Side-chain changes in a minibinder against a DUF86 domain-containing protein

The starting design was a 65-residue helical minibinder that lay against its target, a DUF86 domain-containing protein, mainly through its second and fourth helices. All complex structures and binding outcomes here came from computation, not measurement.

Target: MRREHGGAESRARCDDPAGSRSAVNPDDRVDRWLGDLRDTLARAADLADRGRDAFDVDPALPLAFEALSNRIGDLSKRLVHADEARFSHLVWRQAARNRDFVVHHYDRVDRDLLWRTVITAFPELAARVQAEIGSGGHV

Starting design: SEDEKYVERAIEELETGSDFWLFDASNDLPDRPELAKKVMKRLKKSKVDASQFLYKMLKEIEEMR

In silico complex, binder last:
């Protein structure tokens, strides 16, 4: 019922000199979420640069990566919902399913999977986010 | 069948897609052990790195049960 963006009547065609209109247009929200996703992935990369050894001994790092992973999933879900055709590659839907990580069943397995996700999947998604920013001309 | 569709999709994802699917699989497959066995059977012979990672992960989960 609420038409806060997406399929609502396109307000993007009613340009306004103030520039603040860009924040309410569907394309502007997608651009903002792409930027947020880029920044979130960059934060994860910065933390991952501390290496696997730091990850193994600092309990804050697994928690941070879980929080970053959840935010990445939420942003990806928003992007897919806003434009299913544009974000149709499987990587977007897979990232969007990246919800609460269940970490307490298998400690070593959960840590190995989380670390691999951070060092392989996050960079791959980051490259795709950057390609979308570059090809779309927005952000 | 739905299981066969899943298995074929899993192989496609691991051979051509994103490692994000490993995270998705880790949430789905532990609760579906019969499906996990079908996936593992296909993964055991694969030379793809992501496939071997998932195979070993599912095997460890199975052993912990």
């Amino acid at each position: 019922m609420r038409r806060e963006h997406g399929g609502a009547e396109s307000r993007a065609r009613c340009d306004d000199p103030a520039g603040s209109r860009s924040a309410v247009n569907p394309d502007d929200r997608v651009d903002r979420w792409l930027g947020d996703l880029r920044d979130t992935l960059a934060r994860a990369a910065d933390l991952a640069d501390r290496g696997r050894d730091a990850f193994d001994v600092d309990p804050a790092l697994p928690l941070a990566f879980e929080a970053l992973s959840n935010r990445i999933g939420d942003l990806s879900k928003r992007l897919v919902h806003a434009d299913e055709a544009r974000f149709s590659h499987l990587v977007w839907r897979q990232a969007a399913r990246n919800r609460d990580f269940v970490v307490h069943h298998y400690d070593r397995v959960d840590r190995d999977l989380l670390w691999r996700t951070v060092i392989t999947a996050f960079p791959e998604l980051a490259a795709r986010v950057q390609a979308e920013i570059g090809s779309g001309g927005h952000v | 069948s739905e299981d066969e569709k899943y298995v074929e999709r899993a192989i496609e994802e691991l051979e051509t897609g994103s490692d994000f699917w490993l995270f998705d699989a880790s949430n789905d497959l532990p609760d579906r052990p019969e499906l996990a066995k079908k996936v593992m059977k296909r993964l055991k012979k694969s030379k793809v790195d992501a496939s071997q990672f998932l195979y070993k992960m599912l095997k460890e989960i199975e052993e912990m049960r």

On binder helix 2, F20 nestled among target Q94, A95, A121, F122 and L125, while D19 formed a salt bridge with target R116, and D24 and D28 with target R97. Helix 4 laid F53, M57, I61 and M64 along the target surface from Y106 to R116. This design was the first template, meaning the best design so far, from which each mutant was made and against which it was judged.

1. S18->Y in a loop and A50->D in helix 4 lowered computed binding. S18 had only grazed target V91, Q94 and E124, and A50 target R116. The mutant could not be placed reliably, so the cause remained unclear.

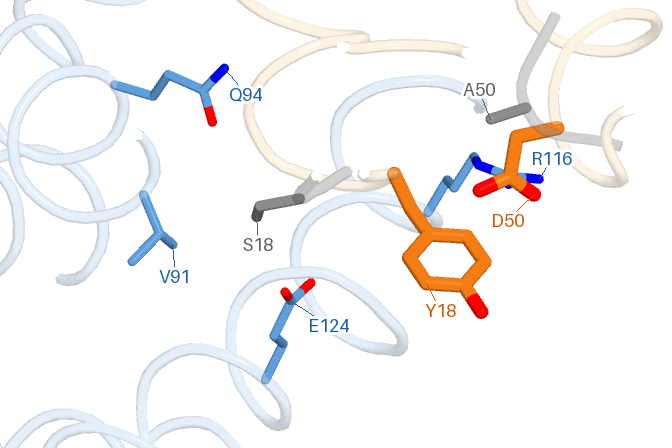
S18->Y and A50->D overlaid on the template's pose, with old side chains gray, new ones orange, and target V91, Q94, R116 and E124 blue. In every panel, a dashed line is a polar contact in that particular model; the description keeps to bonds found in a majority of the models.

2. With D28->W in helix 2 and M64->Y in helix 4, predicted affinity was about unchanged, and the template stayed. Y64 rested on target Y106 as methionine had. W28 gave up the salt bridge to target R97, which was perhaps dispensable or offset by changes such as binder Y6 meeting that arginine.

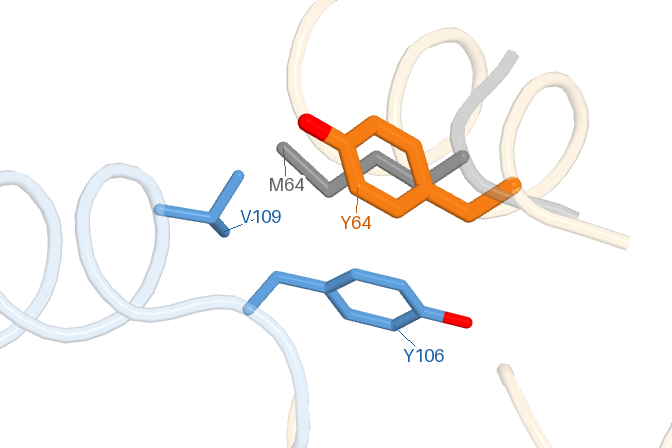
M64->Y beside target Y106 and V109.

3. F23->R and D24->E, both in helix 2, raised computed binding greatly. F23 had lain against target N98, F101 and L113. Arginine kept the F101 and L113 contacts and added packing on target T117, a salt bridge to E66 and a hydrogen bond to S69, while binder E24 preserved the bridge to target R97. Arginine's long stem and charged tip plausibly suited this partly nonpolar, partly acidic site, though neither mutation was tested alone. This mutant became the template.

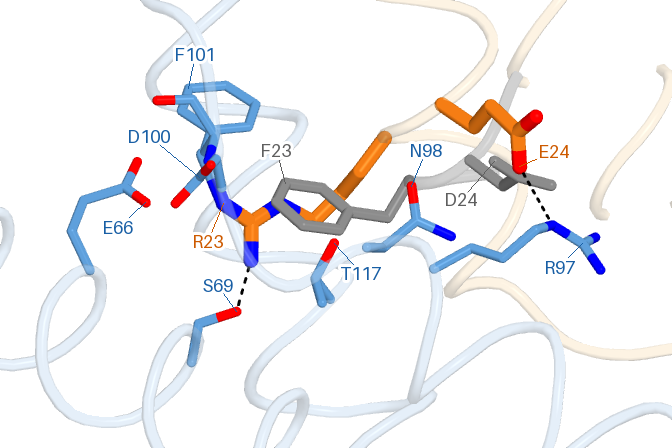
F23->R and D24->E among target E66, S69, R97 and F101.

4. E24->H in helix 2 made predicted affinity fall steeply. Glutamate had paired with target R97, and no dependable pose emerged with histidine. Losing the negative charge opposite that arginine was a likely cause.

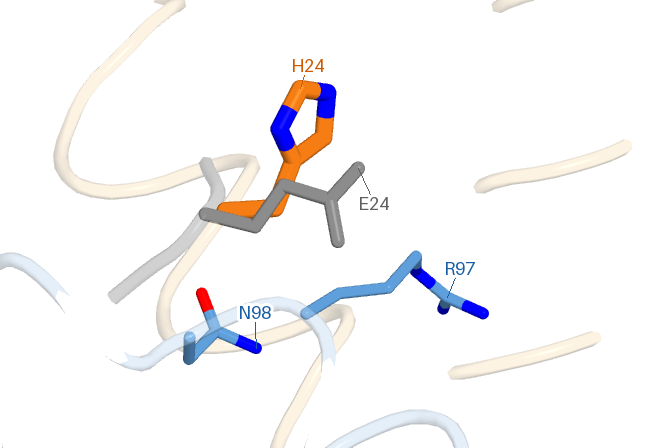
E24->H overlaid on the template's pose, near target R97 and N98.

5. The helix 2 mutant with D19->K and F20->Y was predicted to bind far worse. D19 had engaged target R116 and T120, and F20 had filled the largely nonpolar pocket around target F122. The mutant's placement was uncertain, but lysine could have been repelled by the arginine, or the tyrosine hydroxyl poorly accommodated.

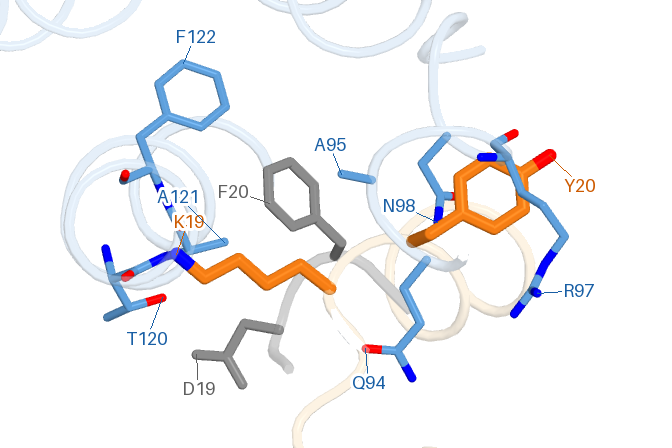
D19->K and F20->Y superimposed on the template's pose, with target Q94, A95, T120, A121 and F122.

6. After F53->R in helix 4, computed binding went far down. The ring had covered target D112, L113 and R116, and the mutant had no trustworthy pose. A positive charge probably fitted badly against a leucine and another arginine, despite the nearby aspartate.

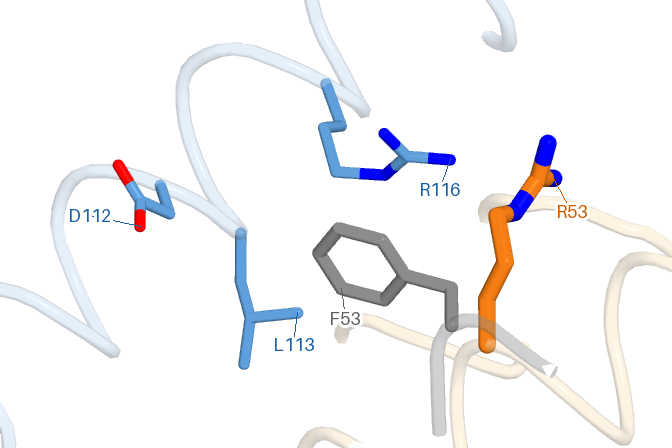
F53->R with target D112, L113 and R116.

7. Combining F20->H in helix 2 with A50->D in helix 4 cut predicted affinity sharply. No reliable complex was obtained. A smaller, polar ring seemed ill suited to the pocket F20 had filled, but A50->D, near target R116 and also present in mutant 1, may have contributed.

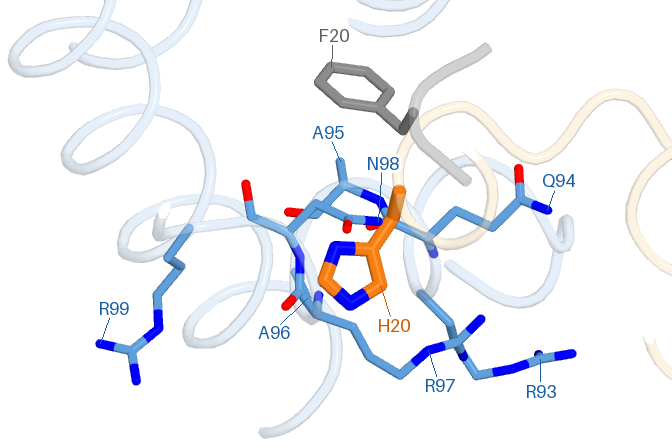
F20->H overlaid on the template's pose, beside target Q94, A95 and N98.

8. R23->K in helix 2 sent computed binding down steeply. Lysine touched target N98 and F101 but lost arginine's links to target E66, S69, L113 and T117. Positive charge alone was apparently insufficient without arginine's longer reach and broad hydrogen-bonding tip.

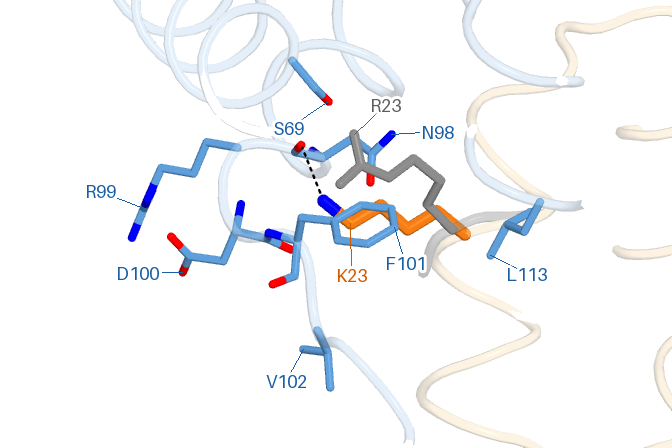
R23->K near target S69, N98, F101 and L113.

9. With D19->S and S26->A in helix 2, predicted affinity fell a long way. S19 hydrogen-bonded to target R116 and T120 but could not form aspartate's salt bridge. A26 gained a backbone hydrogen bond to target H105, while packing on target L90 and V91 disappeared elsewhere. The missing charge was a plausible cause, though it was not isolated.

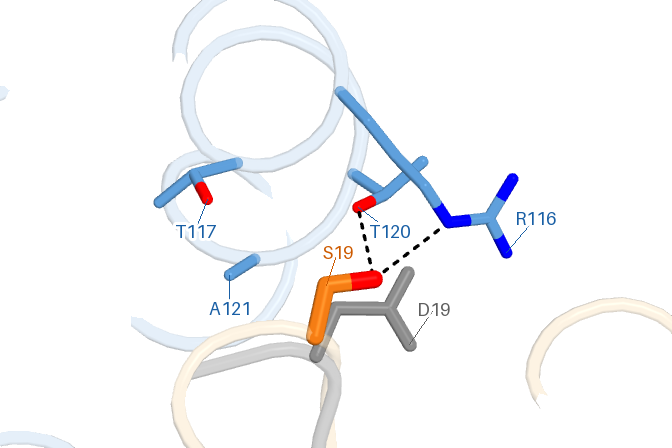
D19->S beside target R116 and T120.

10. R23->Q in helix 2 and M57->I in helix 4 gave a mutant predicted to bind much worse. Of arginine's target partners, glutamine retained only F101. I57 kept methionine's contact with target V109 and added L113, so suspicion fell mainly on position 23 and its lost salt bridge.

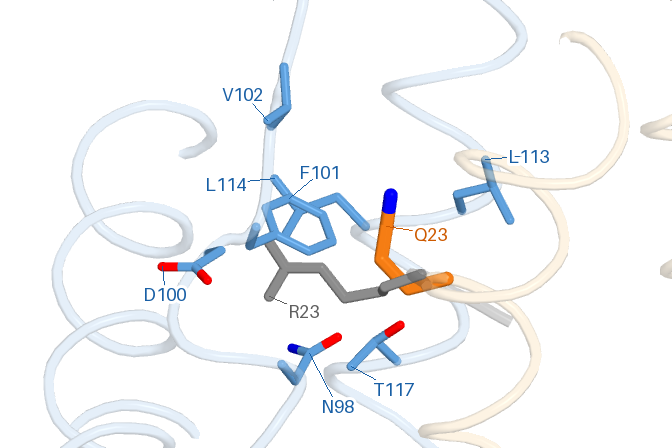
R23->Q among target N98, F101, L113 and T117.

11. R23->E in helix 2, together with D31->F in a loop, greatly reduced computed binding. D31 had merely brushed target H104, whereas R23 had paired with target E66. The mutant's pose was unresolved, but an acid facing that glutamate would be expected to be repelled.

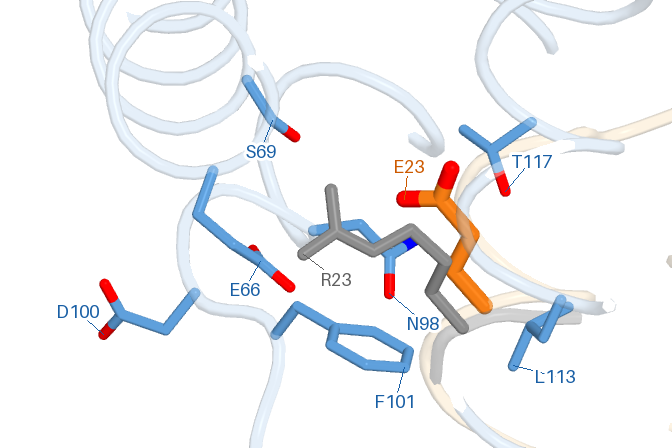
R23->E superimposed on the template's pose, with target E66, S69 and F101.

12. For E12->I in helix 1 plus D19->N in helix 2, predicted affinity dropped heavily. E12 had scarcely reached target L90, while D19 had bridged to target R116. No pose was convincing, although asparagine's similar shape without the charge again suggested a need for the acid.

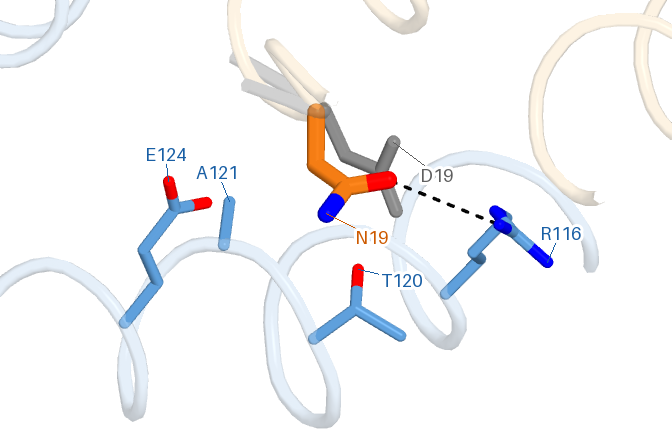
D19->N near target R116, T120 and E124.

13. D19->E in helix 2 was predicted to bind far worse. Glutamate kept both the salt bridge to target R116 and the hydrogen bond to T120. However, binder E13 lost its packing on target L90, and binder S18 lost contacts with target V91 and Q94. The longer side chain may have nudged the neighbouring loop away, implying that length mattered as well as charge.

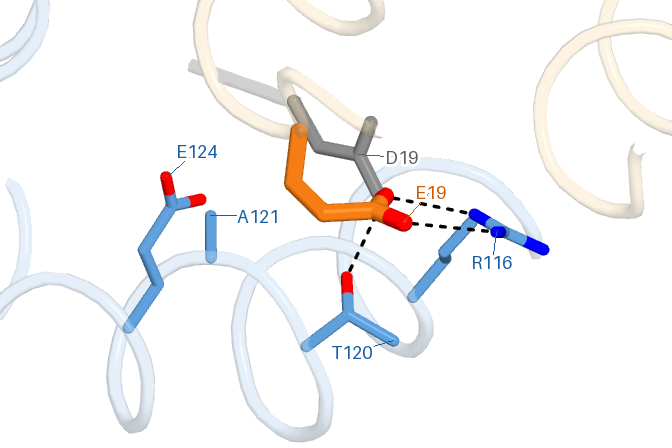
D19->E with target R116, T120 and A121.

14. E13->R in helix 1 and R65->F at the binder's C-terminus brought computed binding down sharply. E13 had formed a salt bridge with target R97 and hydrogen bonds with Q94. R13 lost these and put a positive charge near target R97, which probably outweighed the new packing of F65 on target Y106.

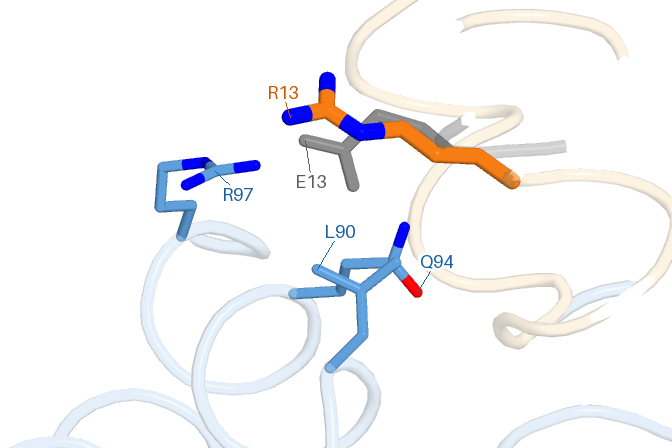
E13->R beside target L90, Q94 and R97.

15. With W21->A and S26->V in helix 2, predicted affinity rose. Position 21 only skimmed the target before and after, but valine settled against target L113, which serine had hardly reached. Elsewhere, binder R23 gained target L114 while losing S69 and T117, and binder E13 lost a hydrogen bond to target Q94. Better nonpolar packing may have explained the gain, though removing tryptophan could also have helped. Both mutations passed into the template.

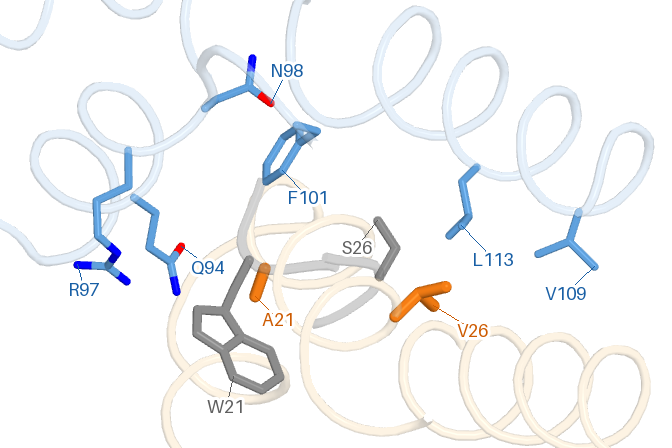
W21->A and S26->V with target Q94, R97 and L113.

16. N27->Q in helix 2 left computed binding essentially level and was not kept. Both amides lay against target F101, but glutamine lacked the hydrogen bond to target H104, suggesting that this bond contributed little.

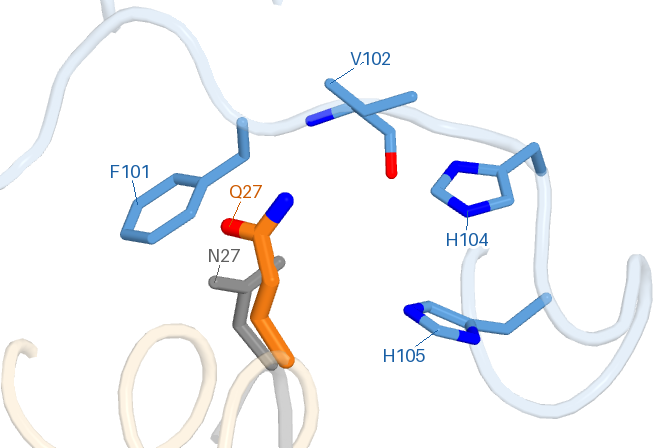
N27->Q near target F101 and H104.

17. L22->M in helix 2 and M57->Y in helix 4 caused a large fall in predicted affinity. Residue 22 shifted from target R116 to L113, and residue 57 traded packing on target D112 for a hydrogen bond to D110. Binder E13 and S18 also lost backbone hydrogen bonds to target Q94, hinting that one or both mutations had disturbed how the binder sat.

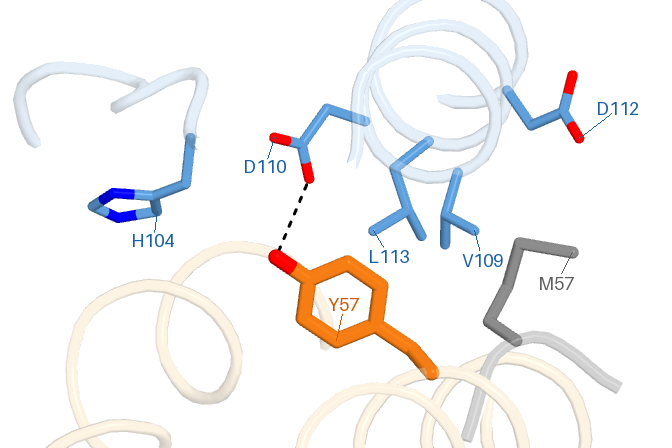
M57->Y among target V109, D110, D112 and L113.

18. P30->V in helix 2 made computed binding go up. Proline had made no lasting target contact, whereas valine leaned on target Y106. This added nonpolar contact probably helped, even though binder R9 now approached the like-charged target R97. The mutation was kept.

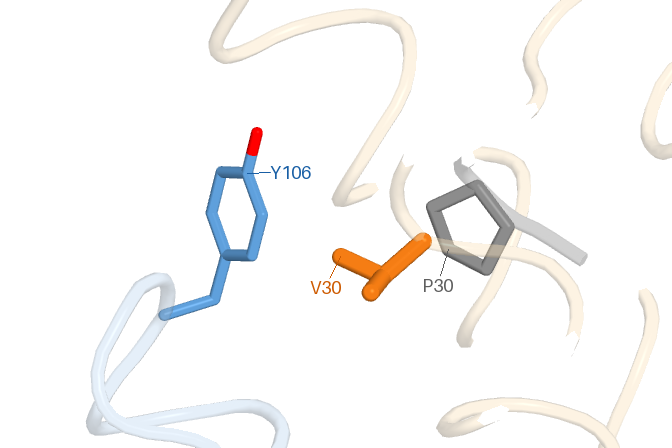
P30->V beside target Y106.

Mutant 18 was the best design overall. It carried W21->A, F23->R, D24->E, S26->V and P30->V, had a confidently modelled interface, and was predicted to bind far better than the start.

Final design: SEDEKYVERAIEELETGSDFALREAVNDLVDRPELAKKVMKRLKKSKVDASQFLYKMLKEIEEMR

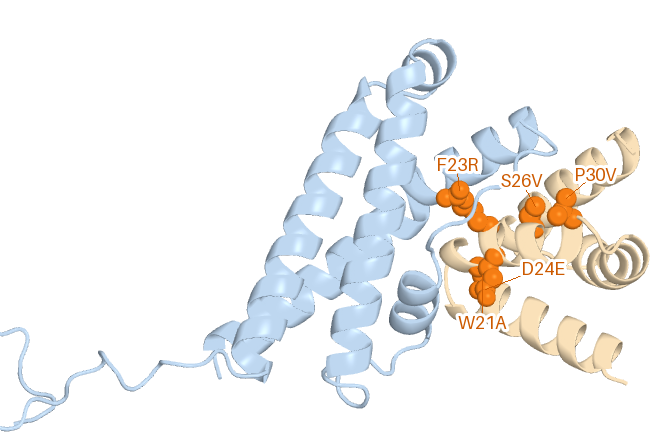
The final complex, with the target pale blue, the binder pale orange, and side chains that differ from the start as orange spheres.

Against this target, the predictions favored a helix 2 with closely matched charges: aspartate at 19 for target R116 and T120, arginine at 23 for target E66, and an acid at 24 for target R97, supported by binder E13. They also favored phenylalanine at 20 in the pocket by target F122, phenylalanine at 53 and methionine at 57 over target L113, and compact nonpolar residues such as valine at 26 and 30, facing target L113 and Y106. The preferences at 13, 20, 26 and 57 rested on paired mutations and were less certain. The predictions argued against polar rings at 20, positive charge at 13, 19 or 53, and removing the acid at 24. Even charge-preserving swaps, glutamate at 19 or lysine at 23, sharply lowered predicted affinity, so these sites appeared to need a particular reach and shape as well as charge.